# Designing a minibinder against ribose 5-phosphate isomerase B

The starting design is a 66-residue helical minibinder that rests against a bacterial ribose 5-phosphate isomerase B, mainly through its third helix.

Target sequence: MNIIIASDHAGYNLKENIKKNISKFNLNIKDVGCYSNDSVDYPVYAHKLIKEFTLNKYNFGILICGTGNGIAMTANKYKDIRAAVCWNNEIAKLVKKHNNANILCLPARFISLEMANKIINNFINSDFEGGRHLKRIKKINK

Starting binder: SEAERLVEEFLKSKDPEPLKRLGELGKKSRAMRRVYNFVVGRLFSGMPDEMSDSAFMRRVRELLAQ

Structure prediction before any mutation:
């Protein structure tokens, strides 16, 4: 499984702790920043992640900022990107099942590491349902 | 089954190679993909701290039987 991850400064600690849980298993997770707690602009890292996401094959991306909203808004400017903010287990399942999200956005100021890990687990273990949901998704782009 | 063997090997050794092999099998089989995704998802939650090896293997067998 190939995962790409990025954050602004508000999401930096959560991003580093998510990577720590899986680093010992050599799971493929590419981190494209940010690289410290120093204040940065979230659009920079959304653009960086999406550029890499579209150049190579990844199963999904993770974007983290304070509320998840700004970084999701930036990612959603790109055609064929479906970035969704998730703050609990049920939303994590539904954004995959119904919306076929390919970028998971995490609100670092509003969830614990434990909740973030559960959200990622539920997202990985949910399948897109297709059918009427596919028809709706096709209407997202003009 | 090969999936069960690979998971047991991974749980004992923590070697990434059995997990990589399970991932390759998951490209060819929905049952193997469910098992692979279960294992990977548990890595984020601090595997296997919250589940005994026997409970973990029971879940693997359940996913294979779907």

All structures and binding changes described here are computed by a model, not measured.

On the binder's third helix, F44 sits among the target's I3, I18, I22, N117, I120 and I124, and its backbone hydrogen-bonds to N21 and N117. The binder's Y36 and V40 meet the target's M1, with V40 also reaching L27, while the backbones of N37 and F38 bond to the target's N125. The binder's F10, K14 and L43 surround the target's F25, and P16 lies against the target's N26.

Each candidate is compared with the parent, the best design so far. Mutations always refer to the binder.

## 1. F10Y, Y36W, N37R, F44D

Suppose these four mutations enter the binder. What happens to its binding?

It is predicted to weaken greatly. The model cannot place the candidate reliably, so its new contacts are unknown. F44D is a plausible cause, since it puts a charge where a nonpolar ring meets the target's isoleucines, but the other mutations also alter interface residues.

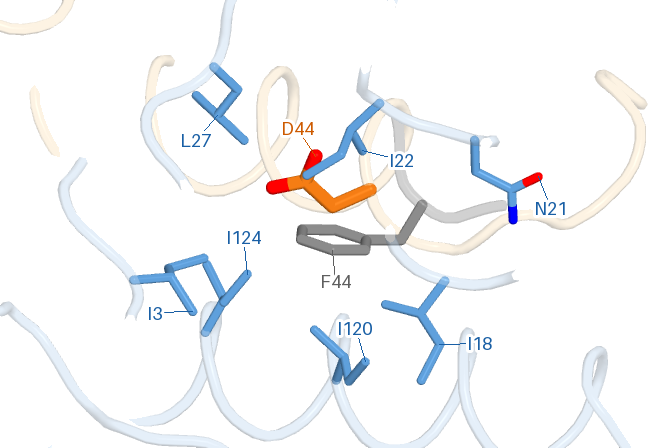
F44D laid onto the parent's pose near the target's I3, I18, I22, I120 and I124, with the old side chain gray, the new one orange and target residues blue. The close-ups each come from a single predicted structure, whose polar contacts are dashed; only those that persist from model to model count as bonds in the text.

## 2. P16E, N37A

Do P16E and N37A undermine what the parent does well?

Yes, predicted binding falls. N37 lies against the target's I124 and makes a backbone hydrogen bond to N125, whereas alanine only grazes them. Position 16 trades the target's N26 for F25, an unlikely partner for glutamate. A new salt bridge from the binder's R34 to the target's D127 and contact between its L19 and the target's L27 apparently do not compensate.

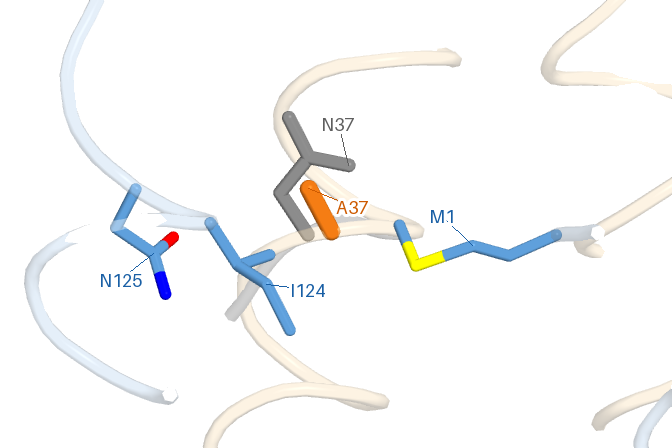
N37A beside the target's M1, I124 and N125.

## 3. F38L, F44H

Would the F38L, F44H candidate bind better or worse than the parent?

Far worse, by prediction, and no dependable pose emerges. F38 bonds to the target's N125 through its backbone, which leucine could in principle also do. Suspicion therefore leans toward F44H, whose smaller, polar ring seems a poor match for the target's isoleucines.

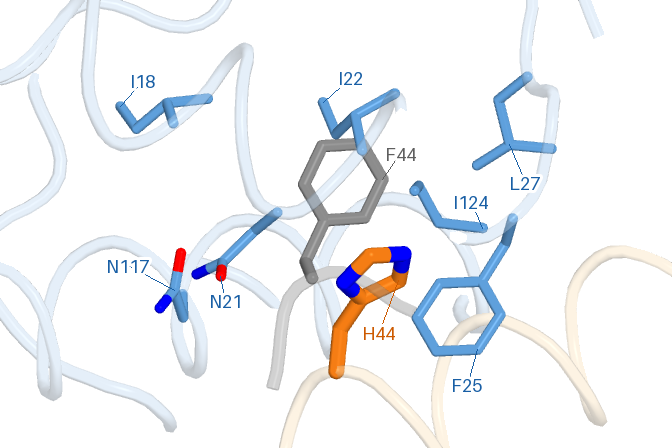
F44H near the target's I18, N21, I22 and I124.

## 4. Y36I, G41S

Suppose Y36I and G41S are introduced. How does binding respond?

It is expected to drop sharply, and the binder's placement becomes uncertain. Isoleucine cannot reproduce the hydrogen bond from Y36 to the backbone of the target's M1. G41 skims the target's N121, I124 and N125, so even a small side chain might crowd that spot. The two effects cannot be separated.

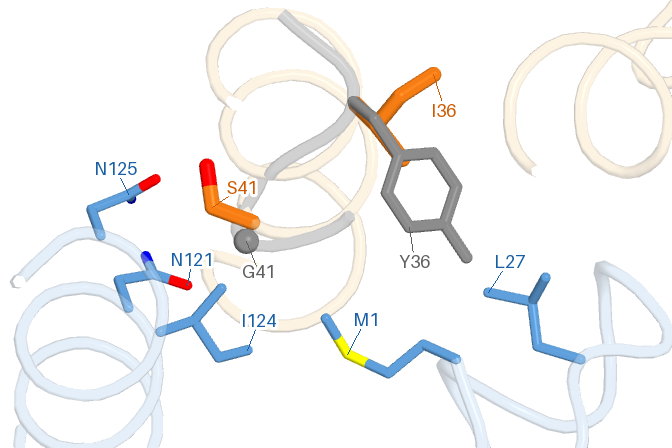
G41S and Y36I near the target's M1, N121, I124 and N125.

## 5. F10R, K14R, R42K, F44P

Does this set of mutations undermine the parent's hold?

Yes, severely in the prediction, which yields no trustworthy pose. K14R and R42K conserve charge, but F10R removes an aromatic partner of the target's F25. F44P takes the ring away from the target's isoleucines and may also distort the helix, since proline lacks a backbone NH.

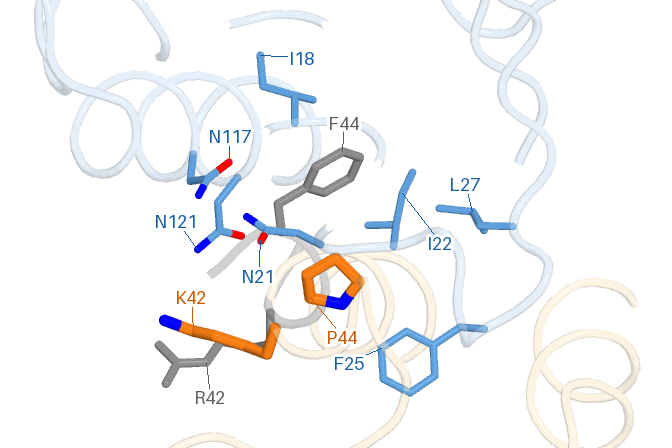
F44P and R42K laid onto the parent's pose near the target's I18, I22, N117 and N121.

## 6. S13T, P48L

Would S13T with P48L bind better or worse than the parent?

Worse, according to the model. Neither position touches the target consistently, before or after. Elsewhere, the binder's F44 loses its packing against the target's N117, and N37 gains a hydrogen bond to the backbone of the target's I124. These small shifts do not clearly explain the decline.

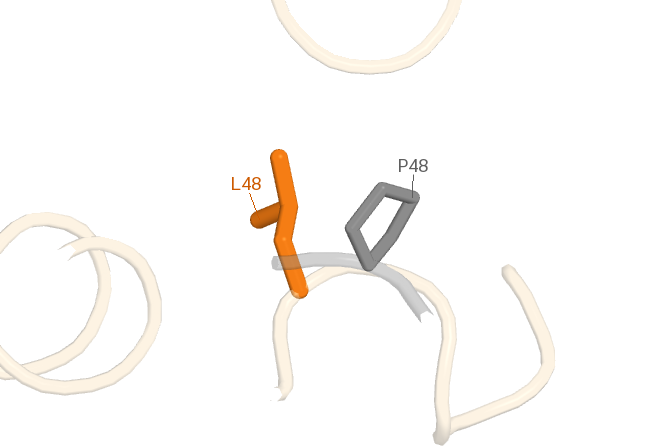
P48L, with no target residue close enough to be drawn.

## 7. L43I, S45A

Suppose the binder takes on L43I and S45A. What happens to binding?

It is predicted to improve. L43 meets only the target's F25, while the differently branched isoleucine reaches I22, F25 and L27. S45 merely brushes the target's N117 and N121, whereas alanine, which also favors helices, settles against N121. This broader fit probably outweighs F44's lost packing on the target's N117. Both mutations pass into the new parent.

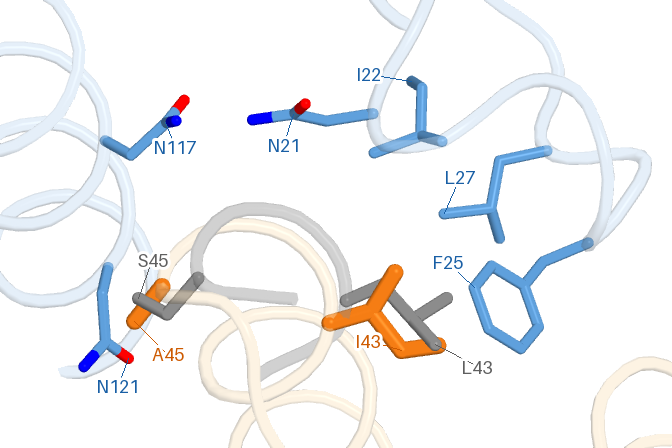
L43I and S45A beside the target's I22, F25, L27 and N121.

## 8. Y36W, N37W, V40T, I43M

Do these four mutations undermine the parent's fit?

Yes, predicted binding falls steeply, with no reliable pose to inspect. Two tryptophans add bulk where the parent meets the target's M1 and I124. V40T brings a hydroxyl to a nonpolar contact with the target's M1 and L27, and I43M replaces a compact, branched side chain with a flexible one. Any of these could contribute.

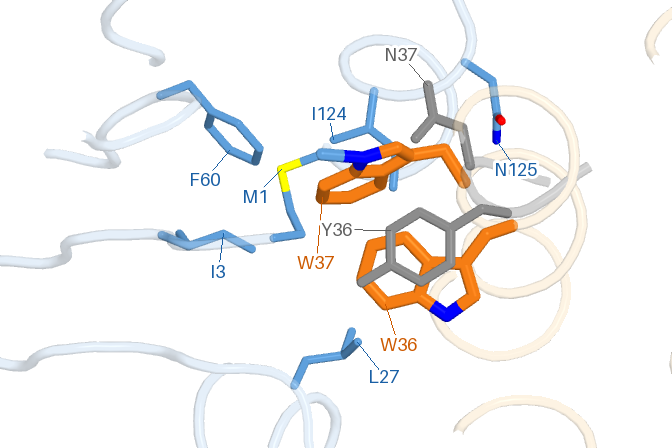
N37W and Y36W near the target's M1, I124 and N125.

## 9. K12A, R42M, G46Q, P48L

Would a candidate carrying these mutations bind better or worse than the parent?

Better, by prediction. Two loop positions that lacked steady contact now engage: Q46 packs against the target's N21 and hydrogen-bonds to N21 and N117, and L48 reaches the target's F25. Glutamine's amide suits asparagine partners, as leucine suits an aromatic ring. A12 stays off the interface, and M42 only grazes the target's N121, as arginine does.

P48L makes no such contact in candidate 6, so its role seems to depend on its neighbors. All four mutations are carried forward.

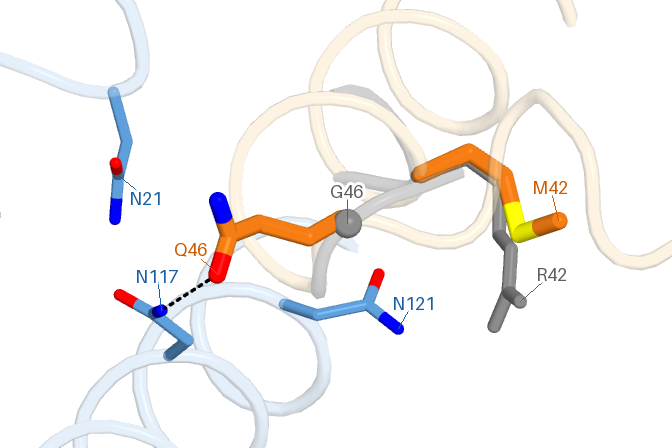
G46Q and R42M beside the target's N21, N117 and N121.

## 10. F10L, F44Y

Suppose F10L and F44Y are introduced. What becomes of binding?

It is expected to weaken greatly. L10 keeps the contact with the target's F25, but Y44 shifts away from the target's I18 and I120 to hydrogen-bond with the backbones of M1 and N28. The binder's Y36, N37 and V40 each lose a packing contact, though A45 and Q46 gain hydrogen bonds. Satisfying the added hydroxyl may pull the helix out of its seat.

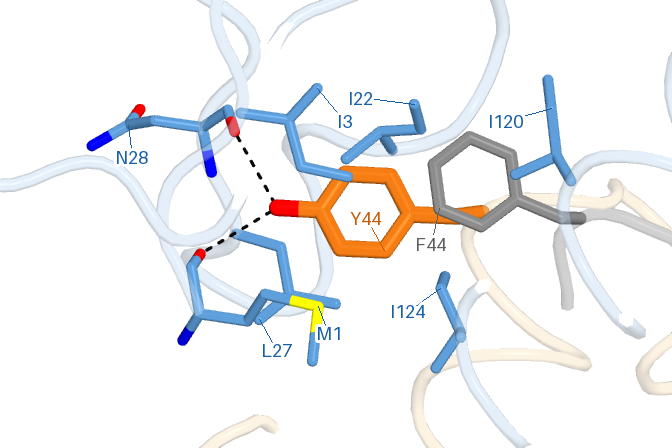
F44Y among the target's M1, I3, I22, N28, I120 and I124.

## 11. R30Y, F38M, M42T, F44K

Does this combination undermine what the parent achieves?

Yes, the predicted loss is large, and the pose is unresolved. In the parent, R30 and M42 have little or no target contact, and F38 contributes through its backbone. That makes F44K the likeliest cause, since burying a charge among the target's isoleucines would be costly.

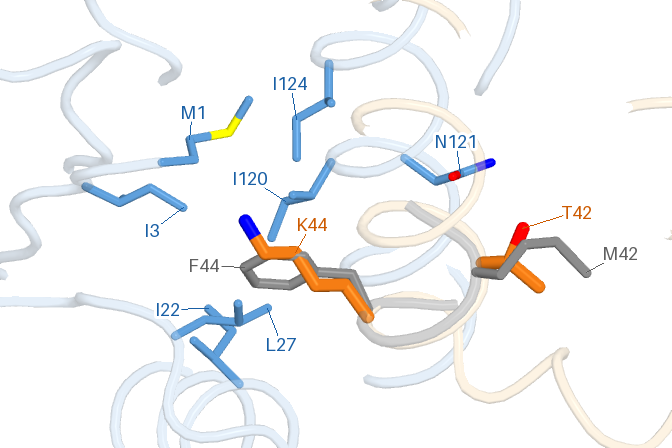
F44K and M42T near the target's I3, I22, I120, N121 and I124.

## 12. R30S, Y36N

Would R30S with Y36N bind better or worse than the parent?

Neither, as predicted binding is about the same. Position 30 remains off the interface. N36 gives up tyrosine's hydrogen bond and packing with the target's M1, and the binder's K14 and V40 each lose a contact. In possible compensation, the binder's N37 meets that methionine, and its R33 forms a salt bridge with the target's D127. Y36 thus appears replaceable, but the parent stays.

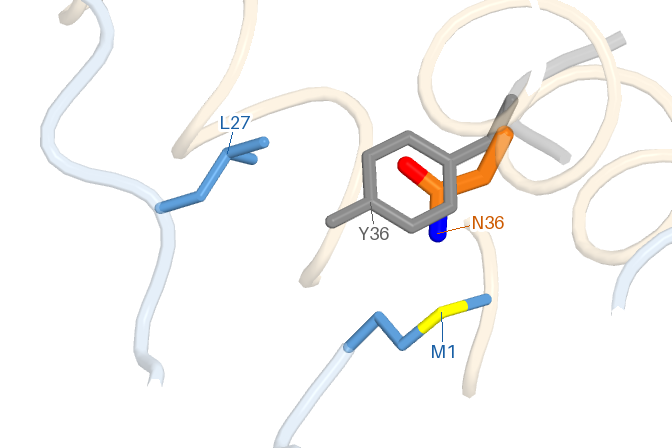
Y36N beside the target's M1 and L27.

## 13. R33Y, F44W

Suppose the parent receives R33Y and F44W. What happens to binding?

It is predicted to weaken markedly. W44 keeps all five of phenylalanine's isoleucine partners and adds the target's I29, but its backbone bond to the target's N117 disappears, as does packing between the binder's I43 and the target's I22. Y33 gains only a glancing contact with the target's N59. The larger ring may fit awkwardly, although the contacts only partly explain so large a drop.

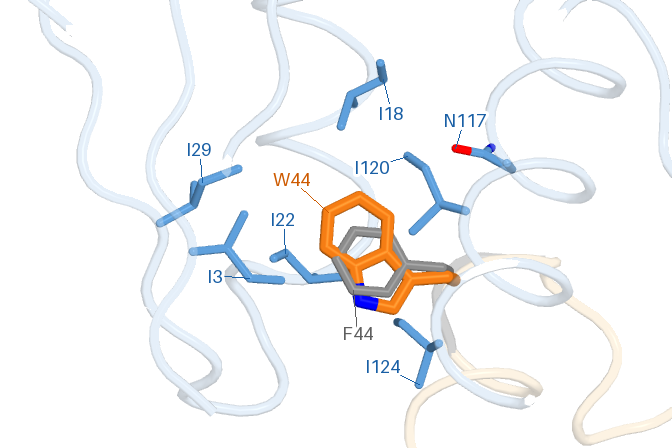
F44W among the target's I3, I18, I22, I29, I120 and I124.

## 14. K14Y, P16L, N37F, V40F

Do these mutations undermine the parent's interface?

Yes, heavily in the prediction, and the model finds no convincing placement. K14 and P16 both lie against the target's F25, N37 against I124, and V40 against M1 and L27. Enlarging all four may crowd surfaces that already meet closely.

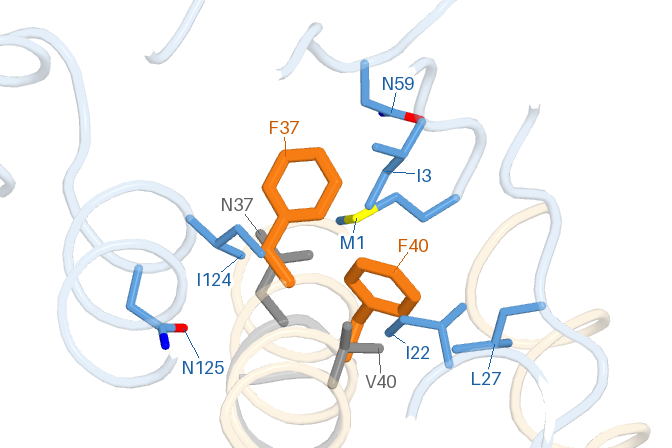
V40F and N37F near the target's M1, L27, I124 and N125.

## 15. L19Y, R34E, N37R, F38Y

Would this candidate bind better or worse than the parent?

Worse, by prediction. R37 keeps asparagine's contacts and adds a salt bridge to the target's D127, while Y19 keeps the target's L27 and bonds to the backbone of F25. Positions 34 and 38 meet the target's N125 as before. The binder's P16 loses the target's F25, and E34 may be repelled by the target's D127, but with contacts mostly gained, the cause is unclear.

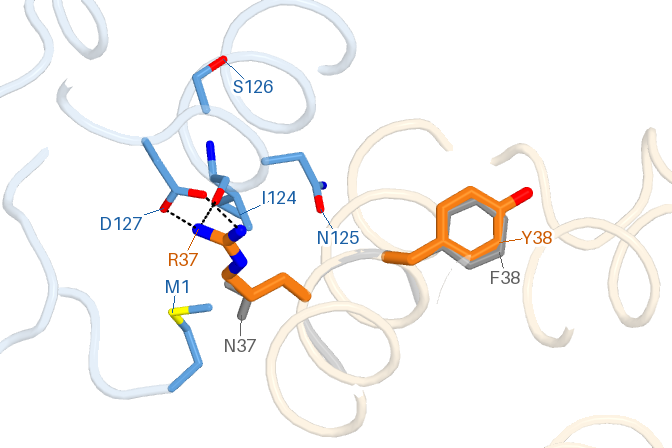
N37R and F38Y beside the target's I124, N125 and D127.

## 16. P18L, M47E

Suppose P18L and M47E are introduced. How does binding change?

It is predicted to improve. Position 18 has no steady target contact either way, and position 47 goes from none to lightly touching the target's K118. Opposite charges may attract there, and replacing proline may steady the binder's second helix. Both ideas are tentative, and the binder's I43 actually loses the target's L27. The pair is kept.

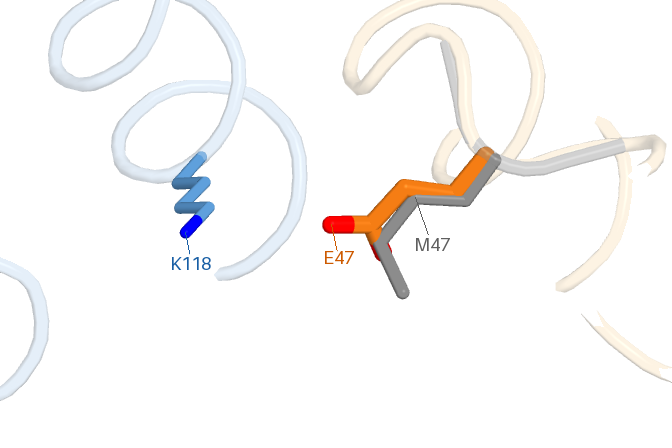
M47E beside the target's K118.

## What this target wants from a binder

Candidate 16 is the best overall, with a confidently modelled interface and far better predicted binding than the start. It carries K12A, P18L, R42M, L43I, S45A, G46Q, M47E and P48L.

Final binder: SEAERLVEEFLASKDPELLKRLGELGKKSRAMRRVYNFVVGMIFAQELDEMSDSAFMRRVRELLAQ

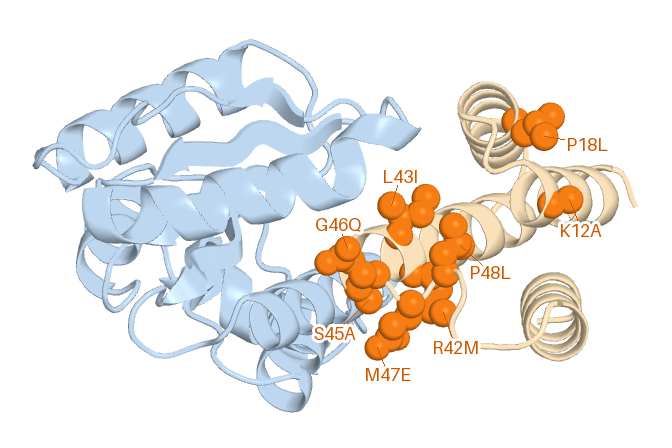
The final complex, with the target pale blue, the binder pale orange and side chains that differ from the start shown as orange spheres.

The predictions favor phenylalanine at binder position 44, set among the target's I3, I18, I22, I120 and I124. Every candidate that replaces it fares far worse, whether the substitute is charged, polar, proline or a larger ring, though each also carries other mutations.

Around that anchor, they favor compact side chains: V40 against the target's M1 and L27, I43 against I22 and F25, and A45 against N121. The binder's N37 and F38 supply backbone bonds to the target's N125, while position 36 is more forgiving. In the following loop, the favored design offers an amide at 46 to the target's N21 and an acid at 47 near K118. Its nonpolar L48 joins F10, K14 and P16 around the target's F25.

The predictions argue against replacing F44 or loading positions 37 and 40 with large rings, and they leave glycine as the cautious choice at 41. Extra hydrogen bonds and salt bridges do not guarantee a predicted gain, since the improvements all come with the binder's existing anchor left in place.